The target is an SRPBCC family protein from Penicillium.

Target sequence: MPRNESSIEIAAPPSRVREVLLNFSGLSEWHKGFIRSLAVHDDSSKAPDSLVPGDKVDANIEGQKFTAEVKENSENLFAWQGPPVFTVAGRHEFKMEPAKDGAATIFTQSEDLRGPLSFLMAPSLLGRFMKADFVKFNEDLKSRAESREASGISL

Starting binder sequence: NKAELIQQFQLFMFRVRRGLKRMLKEVEKKMEDDDDDDDEEVEEEVESFVEIAKALDKAAKEFAEKLLQ

A model of the two together, with the target as the first chain:
């Protein structure tokens, strides 16, 4: 069962990192990579922080569109289950662990793949490119979350 | 249903094609390297393409079986 992941330390509290991550409408402002867009399925006005397990998110990954099922949405974890396809089903996680007494975050993006063809996503094969995409995403998120302009929104 | 199966296989193939393009870029970079022994590194990448080709053959057979059900 292949797992691909990347971690980065972000000099911002988990609540700030989560706020940036779940601002789906602002995603394209800070990330020009493999995730082109995220949206709450069937209700673009619903706040993503109100998503609960069973709700759906529409994703556009490099022009590939799919609908994923939310599995967790807590202070430290946002997770979805991708649809069951020939890449098999992937559980995708965005984990925001507190560090430095809550002043920083260890952010981990990961995907666990299951099924008969999931070995294609092993790190030695195609999984290394998924990890590279996570590295870029994590770096972009770090830059946005640490930005003074983004952190000064709570007036 | 068969339309949903076809769409899922198209998504699978899209992701594999994207990965193969990125592997080809790695090979092109290695071939431009000044290292006199880069033929050995290219052979390792070719072996990875062969493994992916075997997996694609298996995927195509599974897809065909499901279409006939």

All structures here, and every verdict on whether a change strengthens, weakens or maintains binding, are computed rather than measured.

The first variant carries the binder mutations F9→Y, F14→N and V16→I, and is predicted to bind better than the starting design. All lie in helix 1. Y9 keeps the contact with target F86, N14 keeps target Q64 but gives up target E62, and the longer I16 rests on target L120, which valine only grazed. Although binder R18 loses its salt bridge to target D133, this variant becomes the baseline.

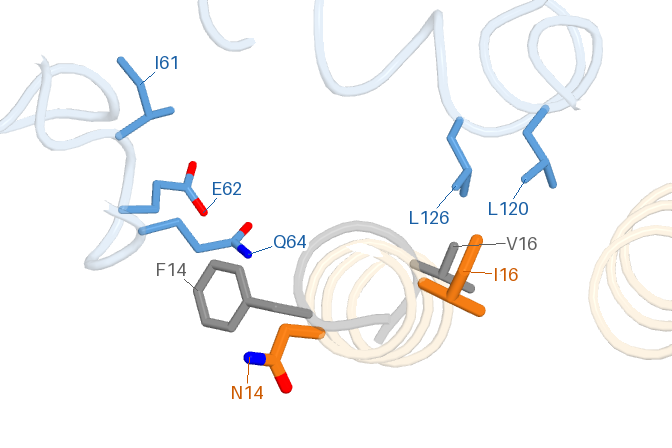
F14→N and V16→I near target E62, Q64, L120 and L126, with old side chains gray, new ones orange and target residues blue. Each close-up shows one of several predicted models, with close polar atoms joined by dashes; some don't hold up in repeat predictions, and the text doesn't count them.

Combining R15→N with A59→E gives a variant predicted to bind far worse. In the baseline, R15 brushes target Q64, V85, V88 and M121, while A59 in helix 2 lies against target F86. The variant cannot be placed reliably, but a charge beside that aromatic ring is a plausible liability.

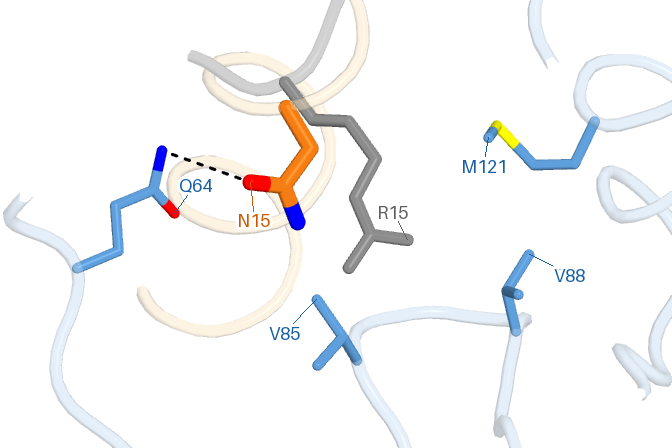
R15→N with target Q64, V85, V88 and M121.

With F12→L, R18→L and R22→N, predicted binding is also far worse, and no dependable complex emerges. The mutations remove an aromatic ring from target F86, L117 and L120, along with the arginines that pair with target E62 and D133. Either kind of loss could be responsible.

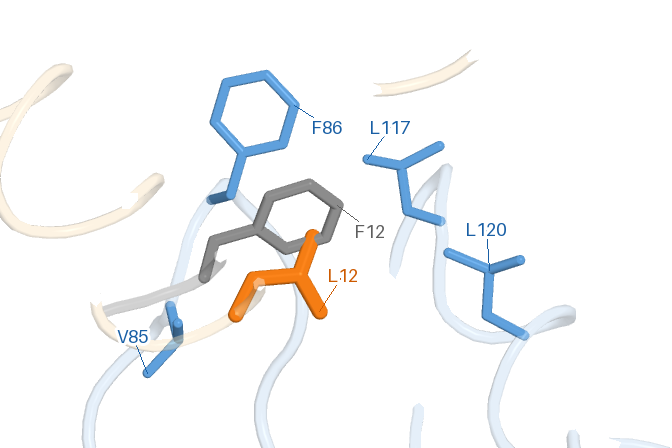
F12→L with target V85, F86, L117 and L120.

The helix 2 variant E62→M, K66→M is predicted to bind better. Binder E62 lay against target F86 alone, whereas M62 also reaches target T87, P116 and L117. M66 meets target F86, where lysine only skimmed T87, and binder Q8 gains a hydrogen bond to the F86 backbone. Flexible, nonpolar methionines probably suit these largely hydrophobic loops better than charged residues do. Both join the baseline.

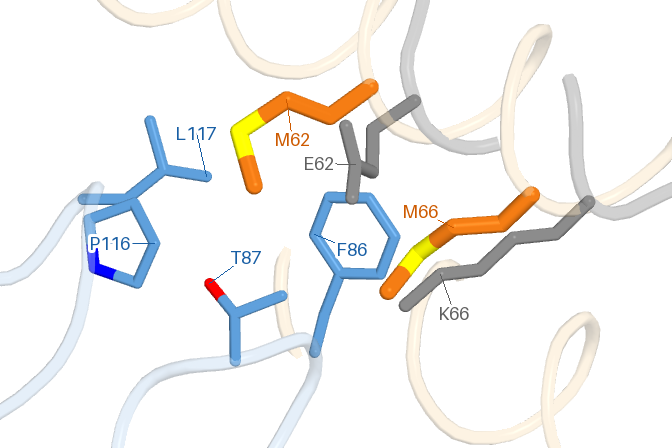
E62→M and K66→M with target F86, T87, P116 and L117.

Predicted binding worsens with R22→F and E51→M. F22 contacts target R128, F129 and A132 but cannot reproduce arginine's salt bridges to target E62 and D133, while M51 touches target L125 as glutamate did. The added packing apparently fails to repay the lost charge pairing, although binder L11 and R18 also lose hydrogen bonds to target Q64.

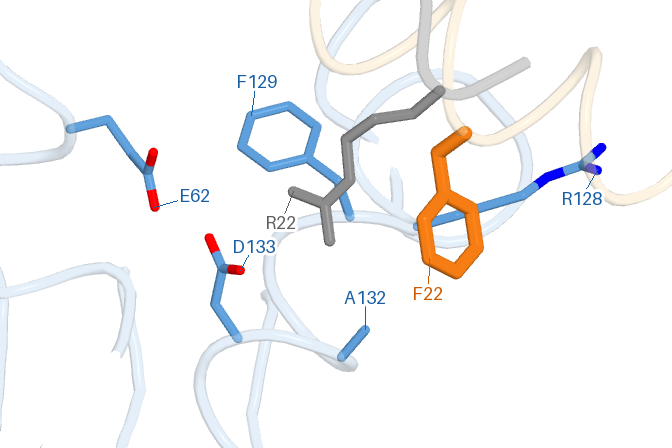
R22→F with target E62, R128, F129, A132 and D133.

A variant with F12→E, R18→F and E45→I is predicted to bind far worse, and its position on the target is uncertain. Burying a carboxylate among target F86, L117 and L120 would probably be costly. The other two mutations eliminate salt bridges to target E62 and R128.

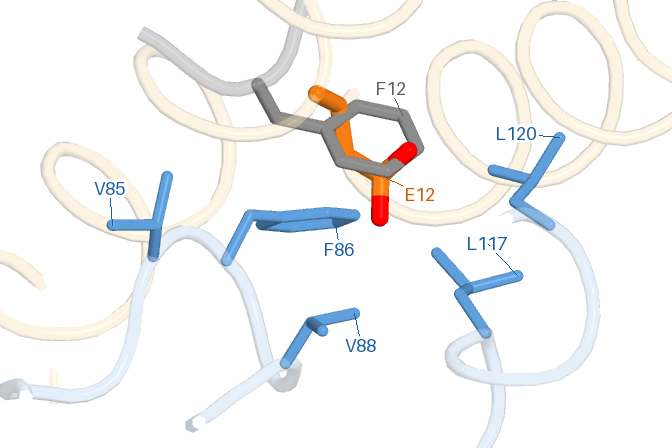
F12→E, superimposed on the baseline pose, with target F86, L117 and L120.

F12→Y and R22→K together make predicted binding worse. Y12 retains the contacts with target F86, L117 and L120, but brings a hydroxyl into nonpolar surroundings. K22 stays against target F129 yet forms neither of arginine's salt bridges, suggesting that positive charge alone is insufficient here.

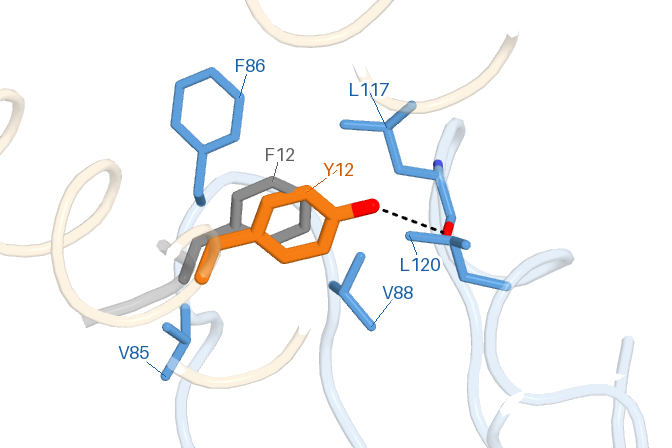
F12→Y with target V85, F86, V88, L117 and L120.

Introducing F12→W and I16→Y yields a variant predicted to bind far worse. W12 keeps phenylalanine's partners, and Y16 adds target L126 to L120. However, binder R18 separates from target Q64, and binder E51 from target L125. The larger rings may disturb the fit of the surrounding interface.

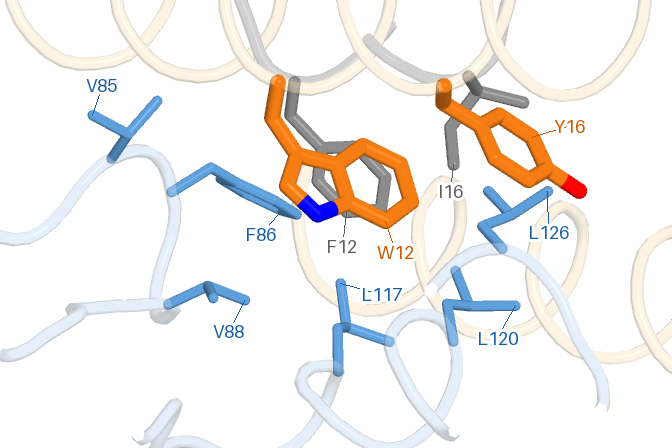
F12→W and I16→Y with target F86, L117, L120 and L126.

The L5→Q, M23→A variant is predicted to bind far worse and has no trustworthy bound model. In the baseline, L5 covers target F86 and M23 covers target F129. Making one polar and shortening the other likely weakens hydrophobic packing at both ends of helix 1's binding face.

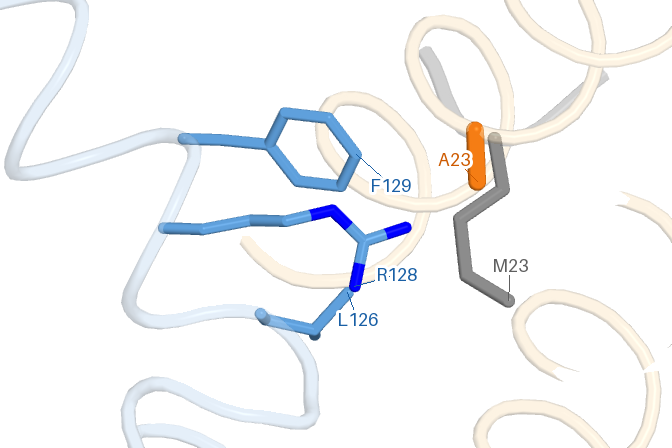
M23→A with target L126, R128 and F129.

For A55→Q with M62→A, the prediction is far worse binding. Neither new residue holds a lasting contact: position 55 loses target F119 and L120, and position 62 loses target F86, T87, P116 and L117. Alanine is presumably too short to replace methionine, and glutamine may be too large for position 55.

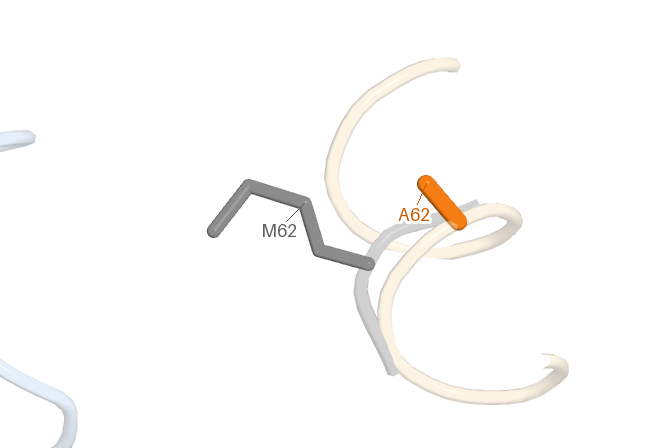
M62→A, with the old binder superimposed on the new pose and no target residue near enough to draw.

When L11→A accompanies M23→I, the binder is predicted to bind worse. L11 lay against target Q64 and hydrogen-bonded to it through the backbone, whereas A11 makes only glancing contact. I23 still meets target F129, so the visible losses center on Q64, though either mutation could contribute.

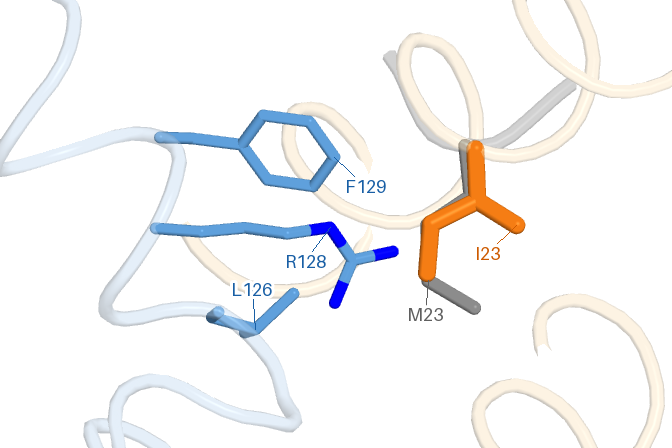
M23→I with target L126, R128 and F129.

Y9→V, E26→F and M66→W lead to far worse predicted binding. Y9 and M66 both bordered target F86, while E26 paired with target R128 and lay against F129. Altered packing and a missing salt bridge are reasonable suspects, but the variant's placement is too uncertain to distinguish them.

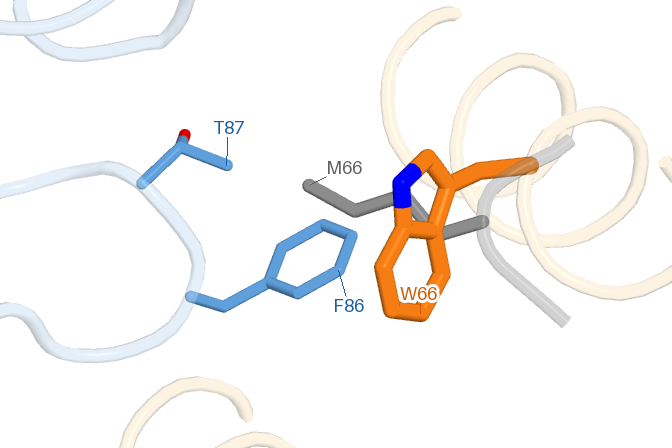
M66→W, superimposed on the baseline pose, with target F86 and T87.

A variant bearing Y9→W and A59→I is likewise predicted to bind far worse, with no reliable binding geometry. Y9 already contacts target F86, and A59 sits at the edge of target F86 and L117. Enlarging both may overcrowd this region.

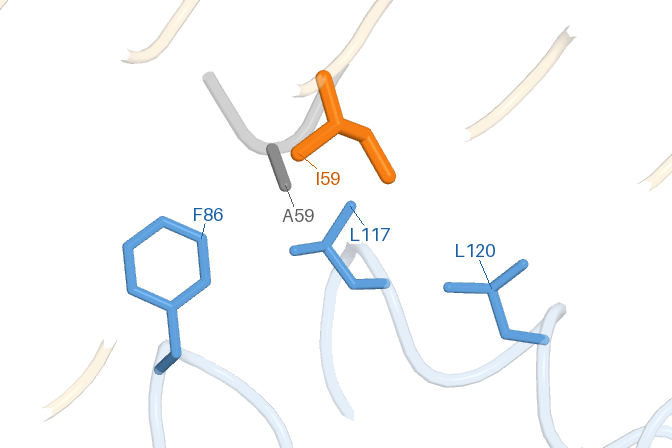
A59→I with target F86, L117 and L120.

Pairing E45→Q with the reversion M62→E worsens predicted binding. Neutral Q45 loses the salt bridge to target R128, and the restored glutamate only grazes target F86, T87, P116 and L117. This agrees with a preference for methionine at binder position 62, without isolating it.

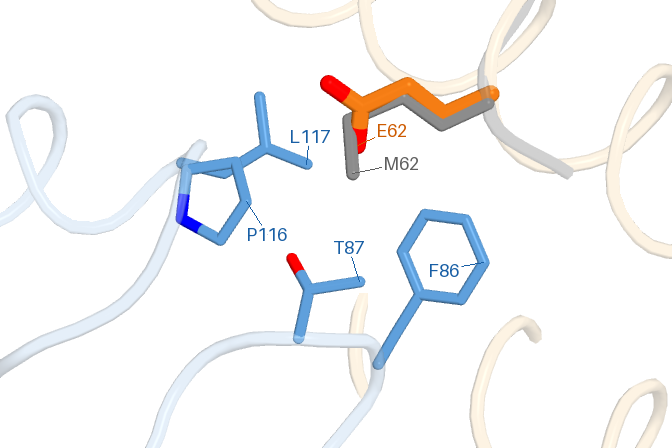
M62→E with target F86, T87, P116 and L117.

With S48→G and A55→G, the binder is predicted to bind better, and both mutations enter the baseline. Position 48 remains marginal near target L125, and G55 only brushes target F119 and L120, where alanine made firm contact. Binder K58 gains target P116, while binder I16 loses target L120. Smaller residues may let helix 2 settle differently, but the contacts do not clearly explain the gain.

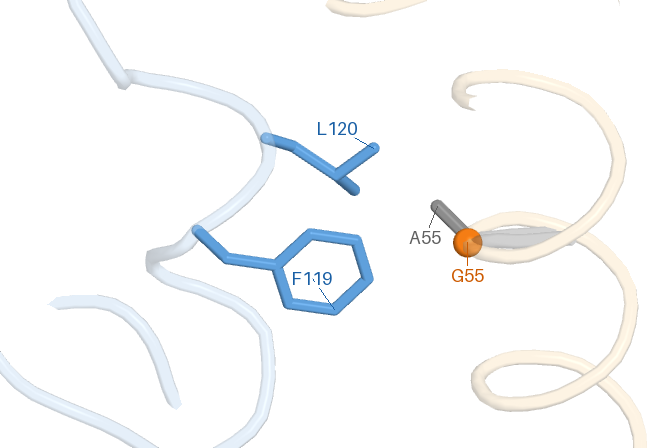
A55→G with target F119 and L120.

Q8→R, G48→D and I52→V leave predicted binding about the same, so the baseline stands. R8 stays against target F86 but lacks glutamine's hydrogen bond to its backbone. D48 gains a salt bridge to target R128, and both D48 and V52 engage target L125. The gains and losses may cancel.

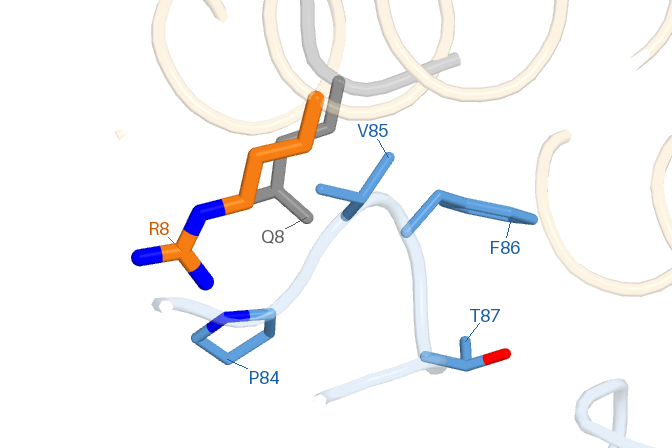
Q8→R with target P84, V85, F86 and T87.

Combined instead with M23→I, Q8→R gives a variant predicted to bind far worse, for which no convincing complex is found. It replaces the glutamine bonded to the target F86 backbone and the methionine lying on target L126 and F129. Both variants containing I23 have fared poorly, hinting that a branched side chain fits less well there, though neither tests it alone.

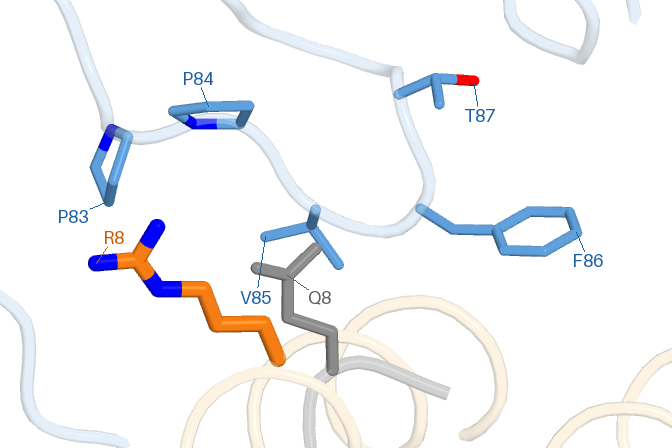
Q8→R with target P83, P84, V85, F86 and T87.

The G55→V, A59→W variant is predicted to bind far worse. V55 reaches target F119, and W59 adds target F86 and P116 to alanine's contact with L117. Meanwhile, binder F12 loses target L120, binder E51 loses target L125, and binder K58 loses its hydrogen bond to the target P116 backbone. Bulk here seems to create local contacts at the expense of the wider fit.

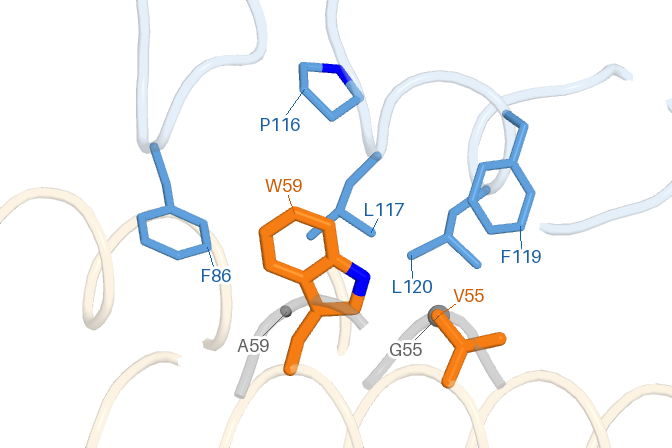
G55→V and A59→W with target F86, P116, L117, F119 and L120.

Predicted binding is essentially unchanged by D33→S, K61→R and A64→R, which are not retained. None of these positions touches the target consistently before or after mutation. Binder E45 regains its salt bridge to target R128 without evident benefit.

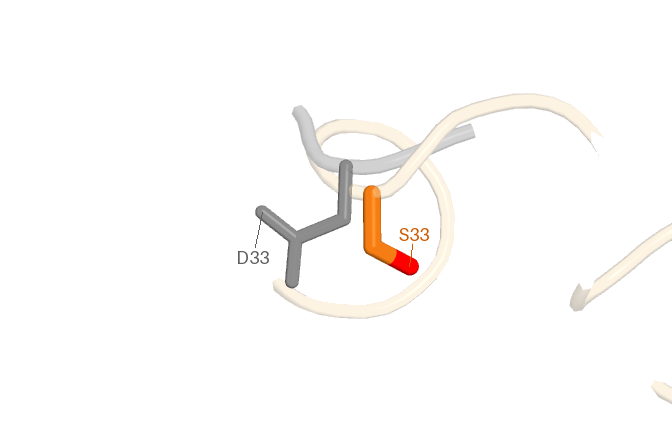
D33→S, with no target residue near enough to draw.

The best design therefore carries F9→Y, F14→N, V16→I, S48→G, A55→G, E62→M and K66→M. It is predicted to bind far better than the starting design, and its interface is modelled with confidence.

Final binder sequence: NKAELIQQYQLFMNRIRRGLKRMLKEVEKKMEDDDDDDDEEVEEEVEGFVEIAKGLDKAAKMFAEMLLQ

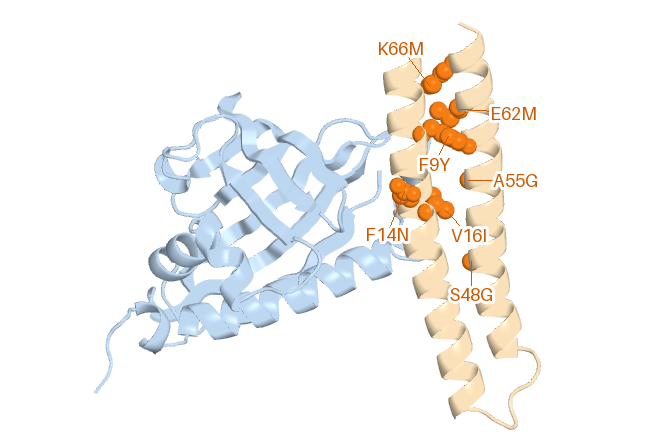
The final complex, with the target pale blue, the binder pale orange and side chains that differ from the start as orange spheres.

The predictions favor a binder that surrounds target F86 and the nearby P116, L117 and L120 with largely nonpolar side chains. Binder L5, Y9, F12, M62, F63 and M66 supply these, with the clearest support for phenylalanine at 12 and methionine at 62. Binder Q8 and K58 add hydrogen bonds to the target backbone. A second hydrophobic patch, target L125, L126 and F129, is met by binder E51, I52 and the unbranched M23.

Around these patches, the predictions favor complementary polar groups: binder arginines at 18 and 22 for target E62 and D133, glutamate at 26 for target R128, and hydrogen bonds from R18 and the L11 backbone to target Q64. They favor small residues at binder positions 55 and 59. They disfavor bulk at those two sites, charge at 12 or 59, replacement of R18 or R22, and shortening of M23 or M62. Because every variant combines mutations, these preferences for individual positions remain inferences.